# Reading an antibody interface on a YmaF family protein

Our target was a YmaF family protein from Eubacteriales, or possibly one domain of it: MYARNKQPDHDQRPHVHEYRNETSVDDRHRHRMEGITGPVVQVGNSHIHYLCGSTSFDDGHRHFYTDYTGPARYSRDDSHFHEYNGYVAHAGDPLHVHKYHDKTGPAIYSHFY

Our starting binder was an antibody Fv: VH: EVQLQQSGPVLVKPGASVKISCKASGYPAYSSMIHWVRQSNGKSLEWIGRIESSYGFISYKHNFKDKASLTVDKSSSTAYMELHSLTSEDSAVYYCARNSFQYWGQGTTLTVSS VL: QAVVTQESALTTSPGETVTLTCRSSTGAITIFEALNWVQEKPDHLFTGLIAGKSHSYPGVPARFSGSLIGDKAALTITGAQTEDEAIYFCALITPYGVVFGGGTKLTVL

Computed backbone of the complex, before any changes:
Amino acid sequence: MYARNKQPDHDQRPHVHEYRNETSVDDRHRHRMEGITGPVVQVGNSHIHYLCGSTSFDDGHRHFYTDYTGPARYSRDDSHFHEYNGYVAHAGDPLHVHKYHDKTGPAIYSHFY
Amino acid sequence: EVQLQQSGPVLVKPGASVKISCKASGYPAYSSMIHWVRQSNGKSLEWIGRIESSYGFISYKHNFKDKASLTVDKSSSTAYMELHSLTSEDSAVYYCARNSFQYWGQGTTLTVSS
Amino acid sequence: QAVVTQESALTTSPGETVTLTCRSSTGAITIFEALNWVQEKPDHLFTGLIAGKSHSYPGVPARFSGSLIGDKAALTITGAQTEDEAIYFCALITPYGVVFGGGTKLTVL
């Protein structure tokens, strides 16, 4: 369920999300990405979150990544998640990248942390 | 390797408008968020705004809402900032930055002189 | 309306450990804030060092590390080198934009 047209983003409380995914297979391997997003960043009538970290160690290396999620996607119960997609930074031998595309987990609010 | 190439220095009179470009190369895809920042007299950095090209979100620092206009041409991997109604106080070096300030353009010097 | 404050200048010597700090007027910097560190070398050469308070970008020398110390974000250079002489900015990512600190000029002599 999407937020109503022209209403302010209704989840402006401080929060973060967990994320976990596997990258595309490139150069015959893949990596895991996992972590906790950065905080809310307001955009238009929605919000996004910062992602950064390093992948799992596979095939003798890791990849750094930094990105932003897409806007909040709300369910009927007003919980939400964010989609994210992009590329990890070059690494490995030969030098290569991987793609990723997944959804965050639900919001983790500051009063529960 | 990512490189951000900005358009060259600009000298204009008060009241003019200028459009600064920022072209990315090196990777087929990057974070879709582009920030614009200026530095006056080689001192502090002032954030101007950001544009997110995948969903089309644009945010400006409040004092730049009527000063700057941000756009992106996805087909050429080029972001643009147009600055309006220039005054001498807008003279600065202007930068684009991507990947949450990992990569910066070389800067575009804007001189507004009467 | 956050104001981000940094030391205006610090002096260190090659091989020494130096810590630069970054403080927000709106309160402690926690996991619910995002803060990046950026280096400006002579001739307007800007490069990101640290993302999200503690993640080093690829190619950043291992001597650079980001952390939280008390209410502040910190950039620590363990074993400073002469090429580390530069201006260091922190950037606080807020819901409504980005606020840069005033920058710390680090002298290494």

HC and LC mark the binder's heavy and light chains, each numbered sequentially as shown. Every structure and binding effect here was computed, and none was measured.

The site was a face of strands bordered by loops. In the starting model, the middle of the target face offered Y50, C52, F64, T66 and Y68. The target's V41–V43 strand ran along one side, while its loop residues V16, P71 and H90 lay around the margins. A script chose single substitutions, and each variant was compared with the working design, meaning the best one up to that point.

## The rim and the V41–V43 strand

We began in CDR-H2. For the HC Y55R variant, we expected binding on par with the starting design's. The tyrosine had rested against target G70 and P71, whereas arginine reached only G70. A ring against a proline is often a favorable pairing, but this one seemed dispensable, and we kept the starting design.

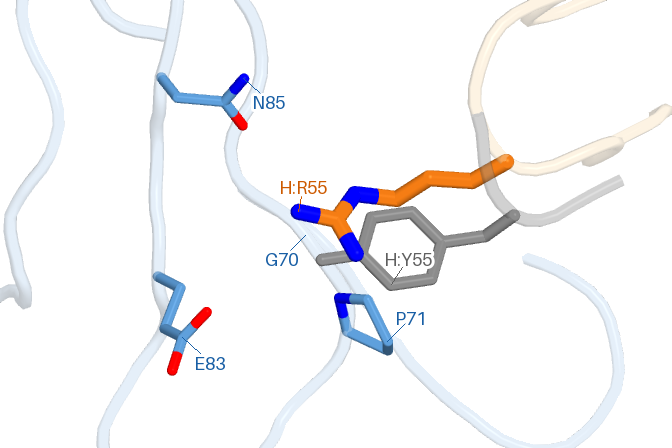
HC Y55R near target G70, P71, E83 and N85, with the old side chain in gray, the new one in orange and target residues in blue. These views use one predicted model apiece and draw its polar contacts as dashes; the text goes by what most predictions agree on, which may be fewer bonds.

For this binder, HC P28I in CDR-H1 was predicted to be binding-neutral. The proline had only grazed target Y87, and isoleucine made no lasting contact at all. A greasy side chain has little to offer unless it finds a surface to bury itself against. The substitution was set aside.

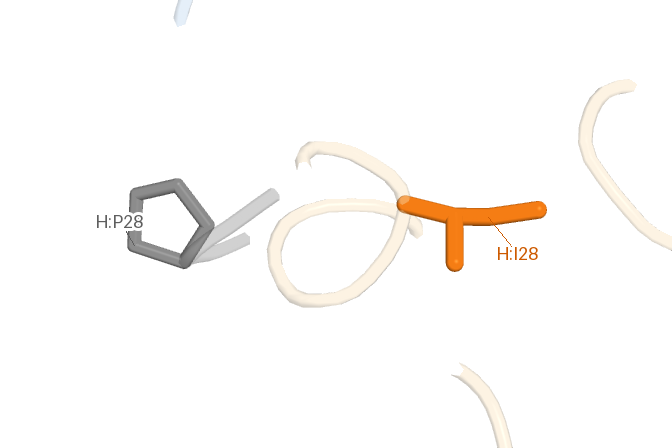
HC P28I, with the old binder overlaid on the new pose and no target residue near enough to draw.

HC R50K, in CDR-H2, came out as a large downgrade to predicted binding. Arginine had donated a hydrogen bond to the backbone of target Q42. With lysine, the complex could not be modelled reliably, so we had no new contacts to read. Lysine keeps the positive charge but lacks the flat guanidinium group and its several donors. Charge alone was apparently insufficient, though the exact cause stayed uncertain, and arginine remained.

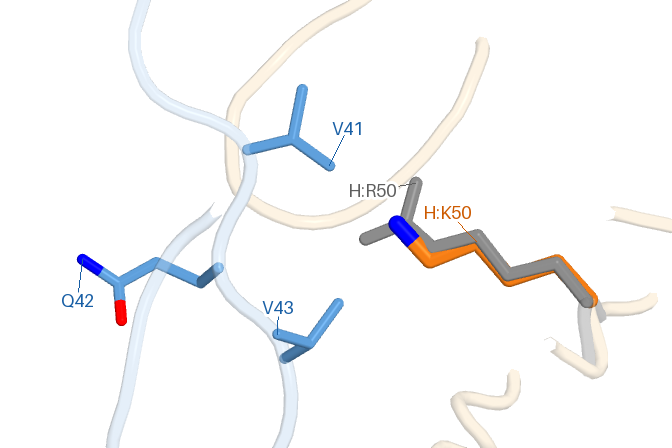
HC R50K beside target V41, Q42 and V43.

With LC I93M, in CDR-L3, predicted affinity was essentially unaltered. Isoleucine had brushed target V41, and methionine found no steady partner. In this design the position contributed little contact either way, and isoleucine stayed.

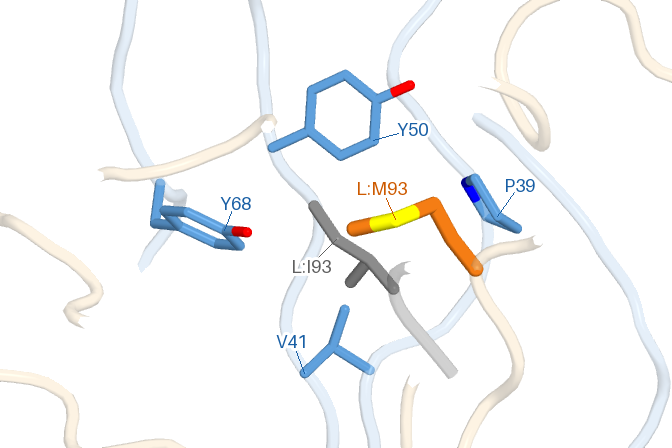
LC I93M among target P39, V41, Y50 and Y68.

Back in CDR-H1, we expected the HC A29S variant to bind about as well as the working design. Alanine had made no consistent contact, while serine came lightly against target Y87, V88 and A89. Its hydroxyl formed no hydrogen bond with them, and mere proximity seemed to earn nothing. We did not carry it forward.

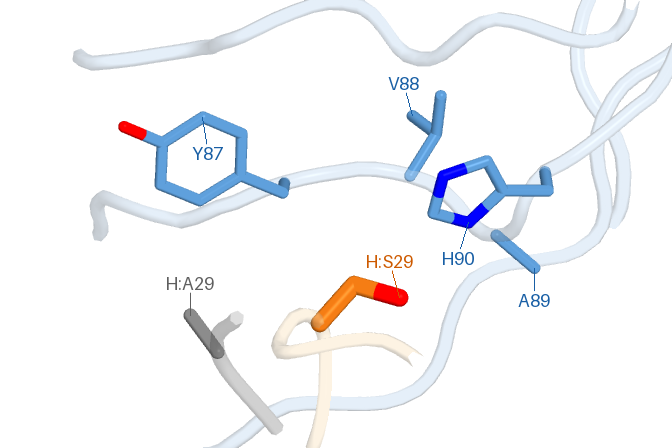
HC A29S near target Y87, V88, A89 and H90, with the old binder overlaid on the new pose.

## CDR-L3 around target Q42

LC Y96S neither helped nor hindered predicted binding. The tyrosine ring had lain against target Q42, and the much shorter serine only skimmed it. Since so much side chain could go without a penalty, the ring was probably not an anchor.

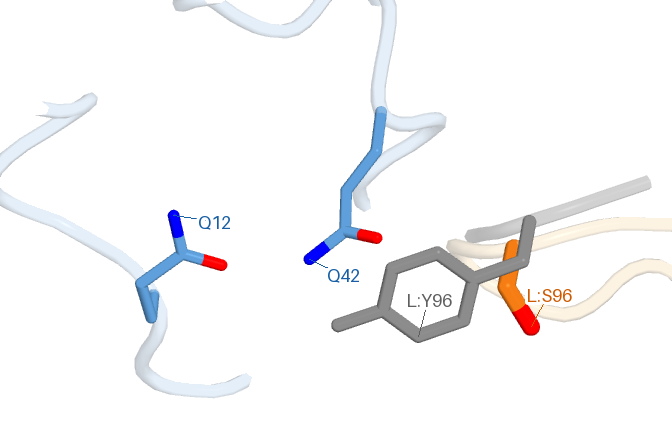
LC Y96S beside target Q12 and Q42.

LC Y96N was likewise a neutral substitution in the predictions. Asparagine also reduced the tyrosine's contact with target Q42 to a light touch. Two amides can hydrogen-bond to each other, but no such bond appeared. The position looked tolerant of small polar residues, and with no gain from either, we kept tyrosine.

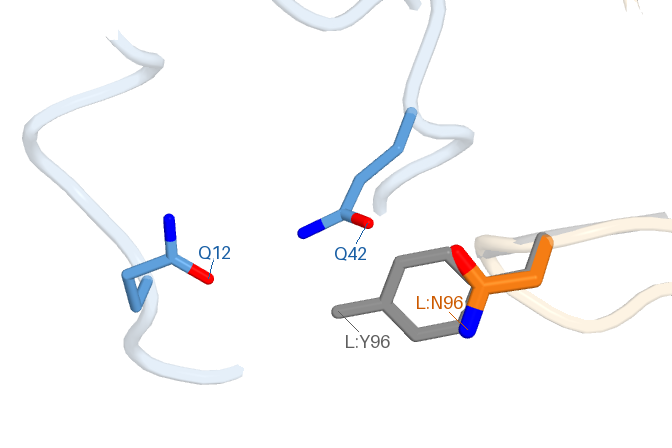
LC Y96N beside target Q12 and Q42.

One residue earlier, LC P95L left predicted affinity where it was. Proline had sat against target Q42 and shared a backbone-to-backbone hydrogen bond with it. Leucine preserved both and extended to target V40.

Elsewhere, HC F57 gained target I48, LC A51 gained target F64, and LC I93 gained target Y50. In exchange, HC Y27 left target H90, LC A34 left target P39, and LC Y96 left target Q42. The gains and losses may have cancelled, and the working design stood.

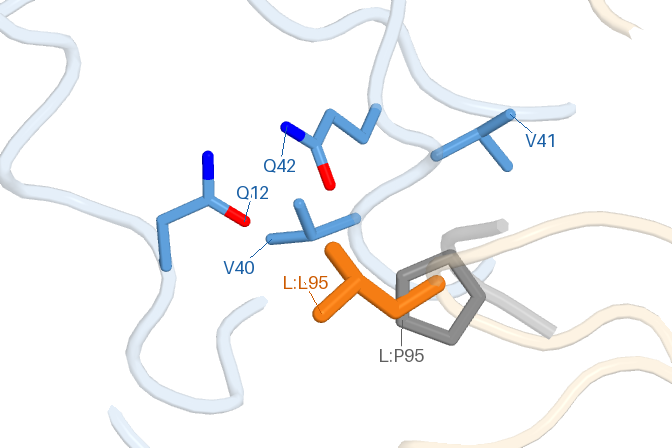
LC P95L with target Q12, V40, V41 and Q42.

For the LC P95Y variant, we expected stronger binding than the working design's. Tyrosine kept proline's backbone bond and contact with target Q42, covered target V40, and reached target Q12, which it both leaned against and hydrogen-bonded. A long ring with a polar tip suits a patch that mixes a valine with glutamines.

As with leucine, LC A51 picked up target F64 and LC I93 picked up target Y50, while LC A34 and LC Y96 lost their hold on target P39 and Q42. LC F32 also left target H15. The reach to Q12 was a visible difference from leucine and may have contributed to the gain. This variant became the working design.

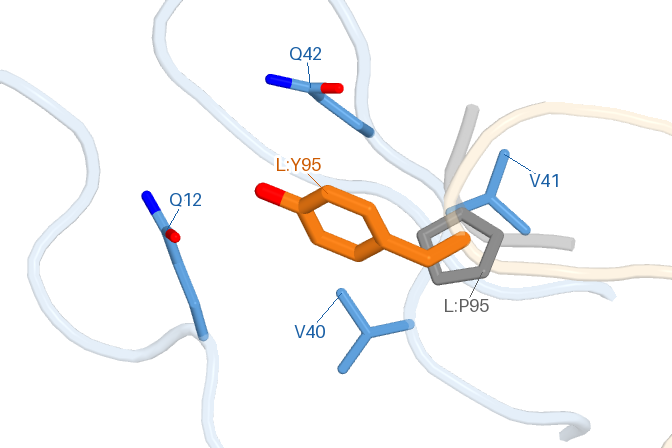
LC P95Y with target Q12, V40, V41 and Q42.

For this new binder, LC Y95T was modelled as binding-neutral. Threonine gave up the target Q12 interactions and the ring's packing, but kept the backbone bond to target Q42 and added a hydrogen bond to the backbone of target V40. That nearer partner may have compensated, so Q12 was evidently not essential.

HC R50 also lost its bond to the target Q42 backbone without an overall cost, which cautioned us against explaining the lysine result by that bond alone. Tyrosine stayed.

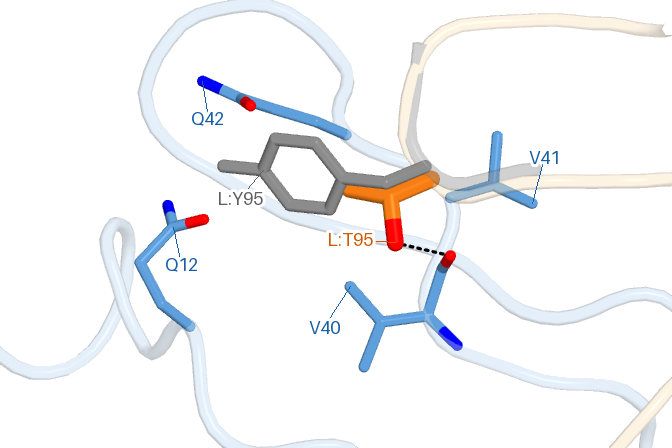
LC Y95T with target Q12, V40, V41 and Q42.

## The light chain across the strand face

LC I93M then came up again, now alongside LC Y95, and this time it was a predicted downgrade. Isoleucine had by now settled against target Y50. Methionine lost that contact and only grazed target P39, and LC Y95 no longer lay against target Q12.

The same substitution had been harmless when isoleucine was scarcely engaged. We inferred that its compact, branched shape mattered once it had a ring to rest on, and we retained it.

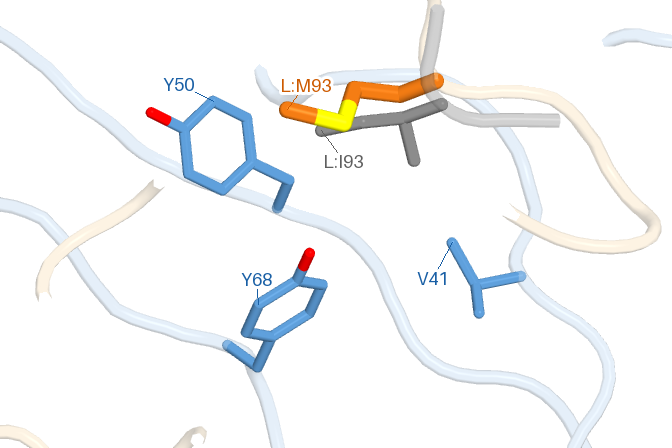
LC I93M near target V41, Y50 and Y68.

With the framework substitution LC A51F, predicted affinity was severely compromised. Alanine had fitted against target C52 and F64, and phenylalanine touched both of these plus target G53. But LC H55 lost target C52 and G53, and HC S100 lost its packing against target Y50.

New contacts from LC F32 to target H15 and from LC A34 to target P39 did not make up for it. The likely reading was that alanine already filled the space, so a ring displaced its neighbors. Alanine stayed.

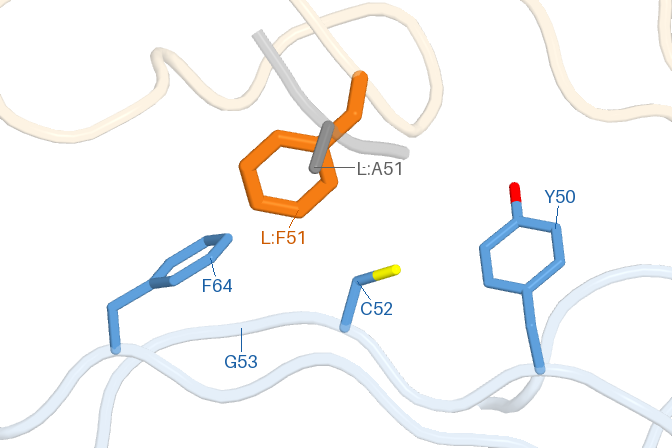
LC A51F against target Y50, C52, G53 and F64.

For the LC Y95W variant, we expected much weaker binding than the working design's. Tryptophan still covered target Q12, V40 and Q42, and made a hydrogen bond to Q42. However, both the bond to Q12 and the backbone-to-backbone bond with Q42 were gone, while HC R50 gained target V41 and LC A34 gained target P39.

Proline, leucine, tyrosine and threonine had all preserved that backbone pairing. The larger indole may have pushed the loop out of alignment with the target strand, and we did not adopt it.

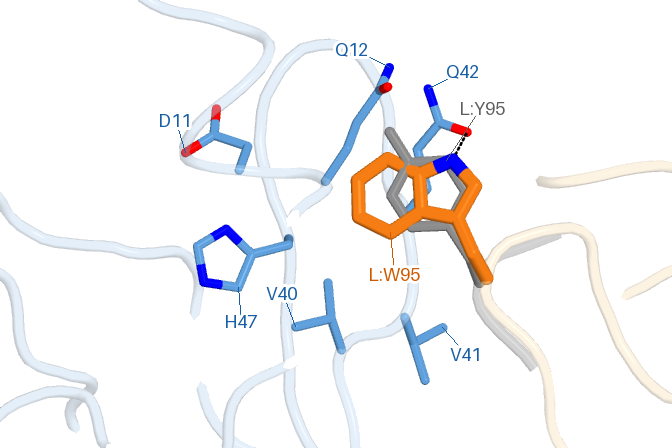
LC Y95W among target D11, Q12, V40, V41, Q42 and H47.

## Around target Y50 and F64

For this binder, LC A34F in CDR-L1 helped predicted binding. Alanine had been only just within reach of target G38, P39 and Y50. Phenylalanine nestled against target G38, Y50, L51 and C52, a largely nonpolar surface well suited to a ring.

The heavy chain's contacts changed too. HC H35 gained a hydrogen bond to target Y50, and HC E52 both contacted and hydrogen-bonded target Y68. Packing was lost between HC N99 and target T66, HC S100 and target Y50, and LC F32 and target Y109.

Compare this with LC A51F, which was the same chemical change. There alanine had been snug, whereas here it seemed to have left a gap. We carried LC A34F into the working design.

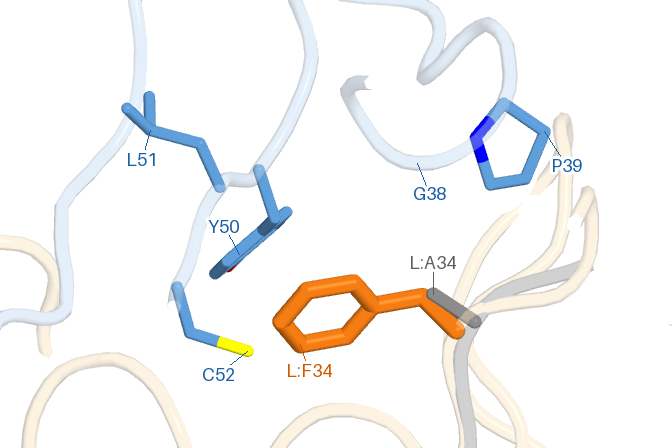
LC A34F against target G38, P39, Y50, L51 and C52.

HC S100P, in CDR-H3, was an upgrade to predicted binding. In the working design, serine had been hydrogen-bonded to target T66. Proline traded that bond for nonpolar contact with target Y50. HC M33 also came against Y50, and HC F57 gained target I48 while leaving target P71.

Proline's ring fits well against an aromatic face, and its restricted backbone may have steadied this short loop. Either effect could have outweighed the lost bond. Proline joined the working design.

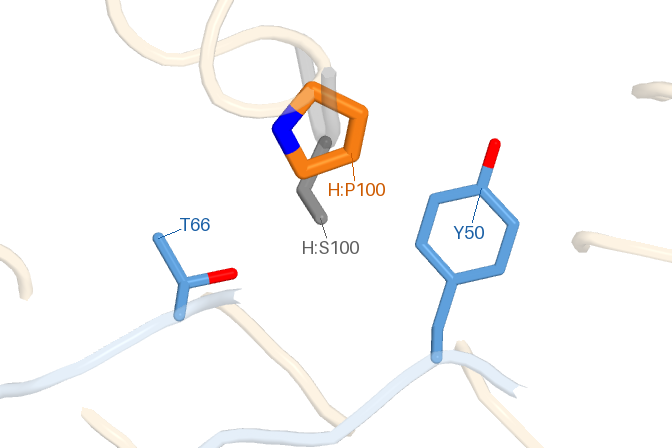
HC S100P with target Y50 and T66.

With LC Y57L, in CDR-L2, predicted affinity was compromised. Both tyrosine and leucine contacted target F64, so the local partner did not explain the decline. Farther away, HC H35 lost its hydrogen bond to target Y50, and HC P100 moved from Y50 to target T66.

HC Y30 gained target A89 and HC Y55 gained target T69, suggesting that the binder had shifted. Perhaps the aromatic pairing with F64 had helped hold the heavy chain over Y50. We kept tyrosine.

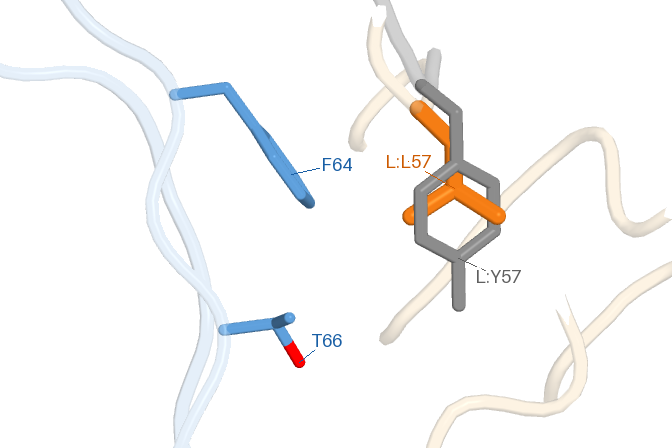
LC Y57L beside target F64 and T66.

## Either side of the V41–V43 strand

For the LC Y95H variant, we expected weaker binding than the working design's. Histidine kept the hydrogen bond to target Q12, the contact with target V40 and the backbone bond to target Q42. It lost tyrosine's packing against Q42, while HC F57 regained target P71.

A bond to Q12 was therefore not enough. The smaller ring may have covered Q42 too poorly. Threonine had managed without that packing, though in an earlier design and with an extra bond to the V40 backbone. Tyrosine remained.

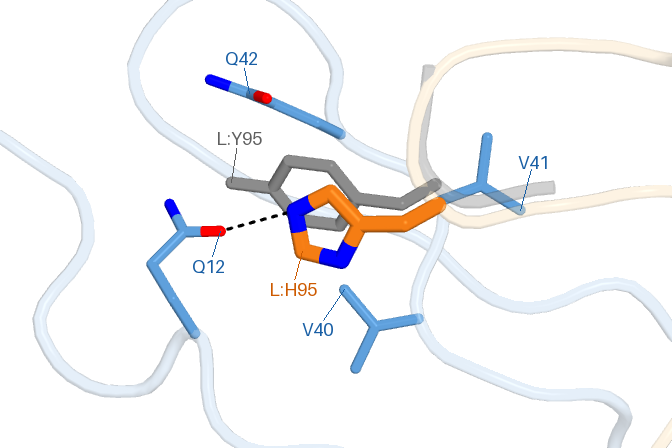
LC Y95H with target Q12, V40, V41 and Q42.

For this binder, HC F57S in CDR-H2 greatly hindered predicted binding. Phenylalanine had spanned target V43 and I48, while serine touched only V43. LC F34 also lost target L51 and LC H55 lost target F64, with LC F32 gaining target S110.

A small hydroxyl is a poor cover for branched aliphatic side chains. Removing the ring probably exposed that patch and loosened the fit across the face, so phenylalanine stayed.

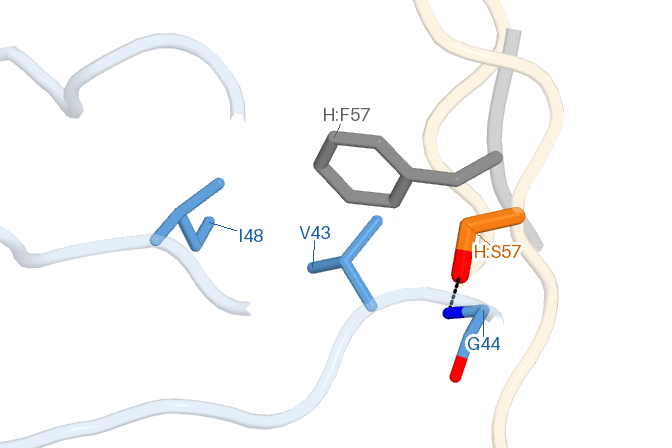
HC F57S near target V43, G44 and I48.

## The assembled interface

The best design overall carried LC P95Y, LC A34F and HC S100P. It was predicted to bind far better than the start, and its interface was modelled with confidence.

Its sequence was: VH: EVQLQQSGPVLVKPGASVKISCKASGYPAYSSMIHWVRQSNGKSLEWIGRIESSYGFISYKHNFKDKASLTVDKSSSTAYMELHSLTSEDSAVYYCARNPFQYWGQGTTLTVSS VL: QAVVTQESALTTSPGETVTLTCRSSTGAITIFEFLNWVQEKPDHLFTGLIAGKSHSYPGVPARFSGSLIGDKAALTITGAQTEDEAIYFCALITYYGVVFGGGTKLTVL

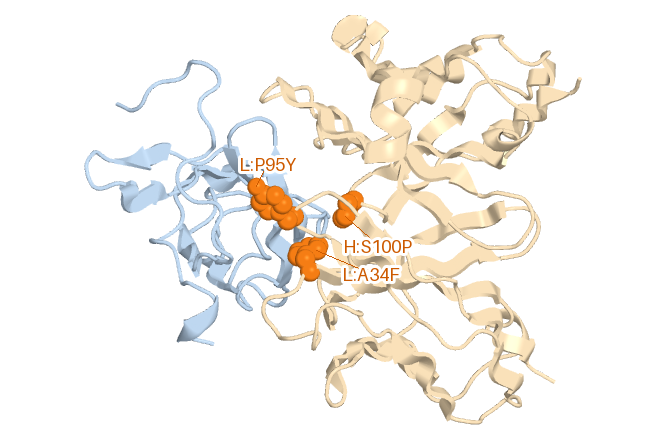
The whole final complex, with the target in pale blue, the binder in pale orange and side chains that differ from the start as orange spheres.

So what did this target want from a binder? The predictions favored close, mostly nonpolar packing around target Y50. That meant an aromatic ring at LC 34, proline at HC 100 and a branched isoleucine at LC 93. HC M33 completed the cluster, and HC H35 and HC E52 hydrogen-bonded target Y50 and Y68, although those three were never varied.

Along the target's V41–V43 strand, they favored arginine at HC 50 and a large hydrophobic ring at HC 57 over target V43 and I48. LC 95 did best when it kept its backbone pairing with target Q42 and added both packing and a hydrogen bond, as tyrosine did, or a second bond to the target backbone, as threonine did. Near target C52 and F64, the preference was for a small residue at LC 51 and an aromatic one at LC 57.

HC 28, HC 29, HC 55 and LC 96 tolerated the substitutions tried but offered no predicted gain. The changes to avoid were bulk at LC 51, tryptophan or histidine at LC 95, lysine at HC 50, methionine at an engaged LC 93, and loss of the ring at HC 57 or LC 57. Above all, the predictions favored adding size where there was room for it, without disturbing the contacts around target Y50 and Q42.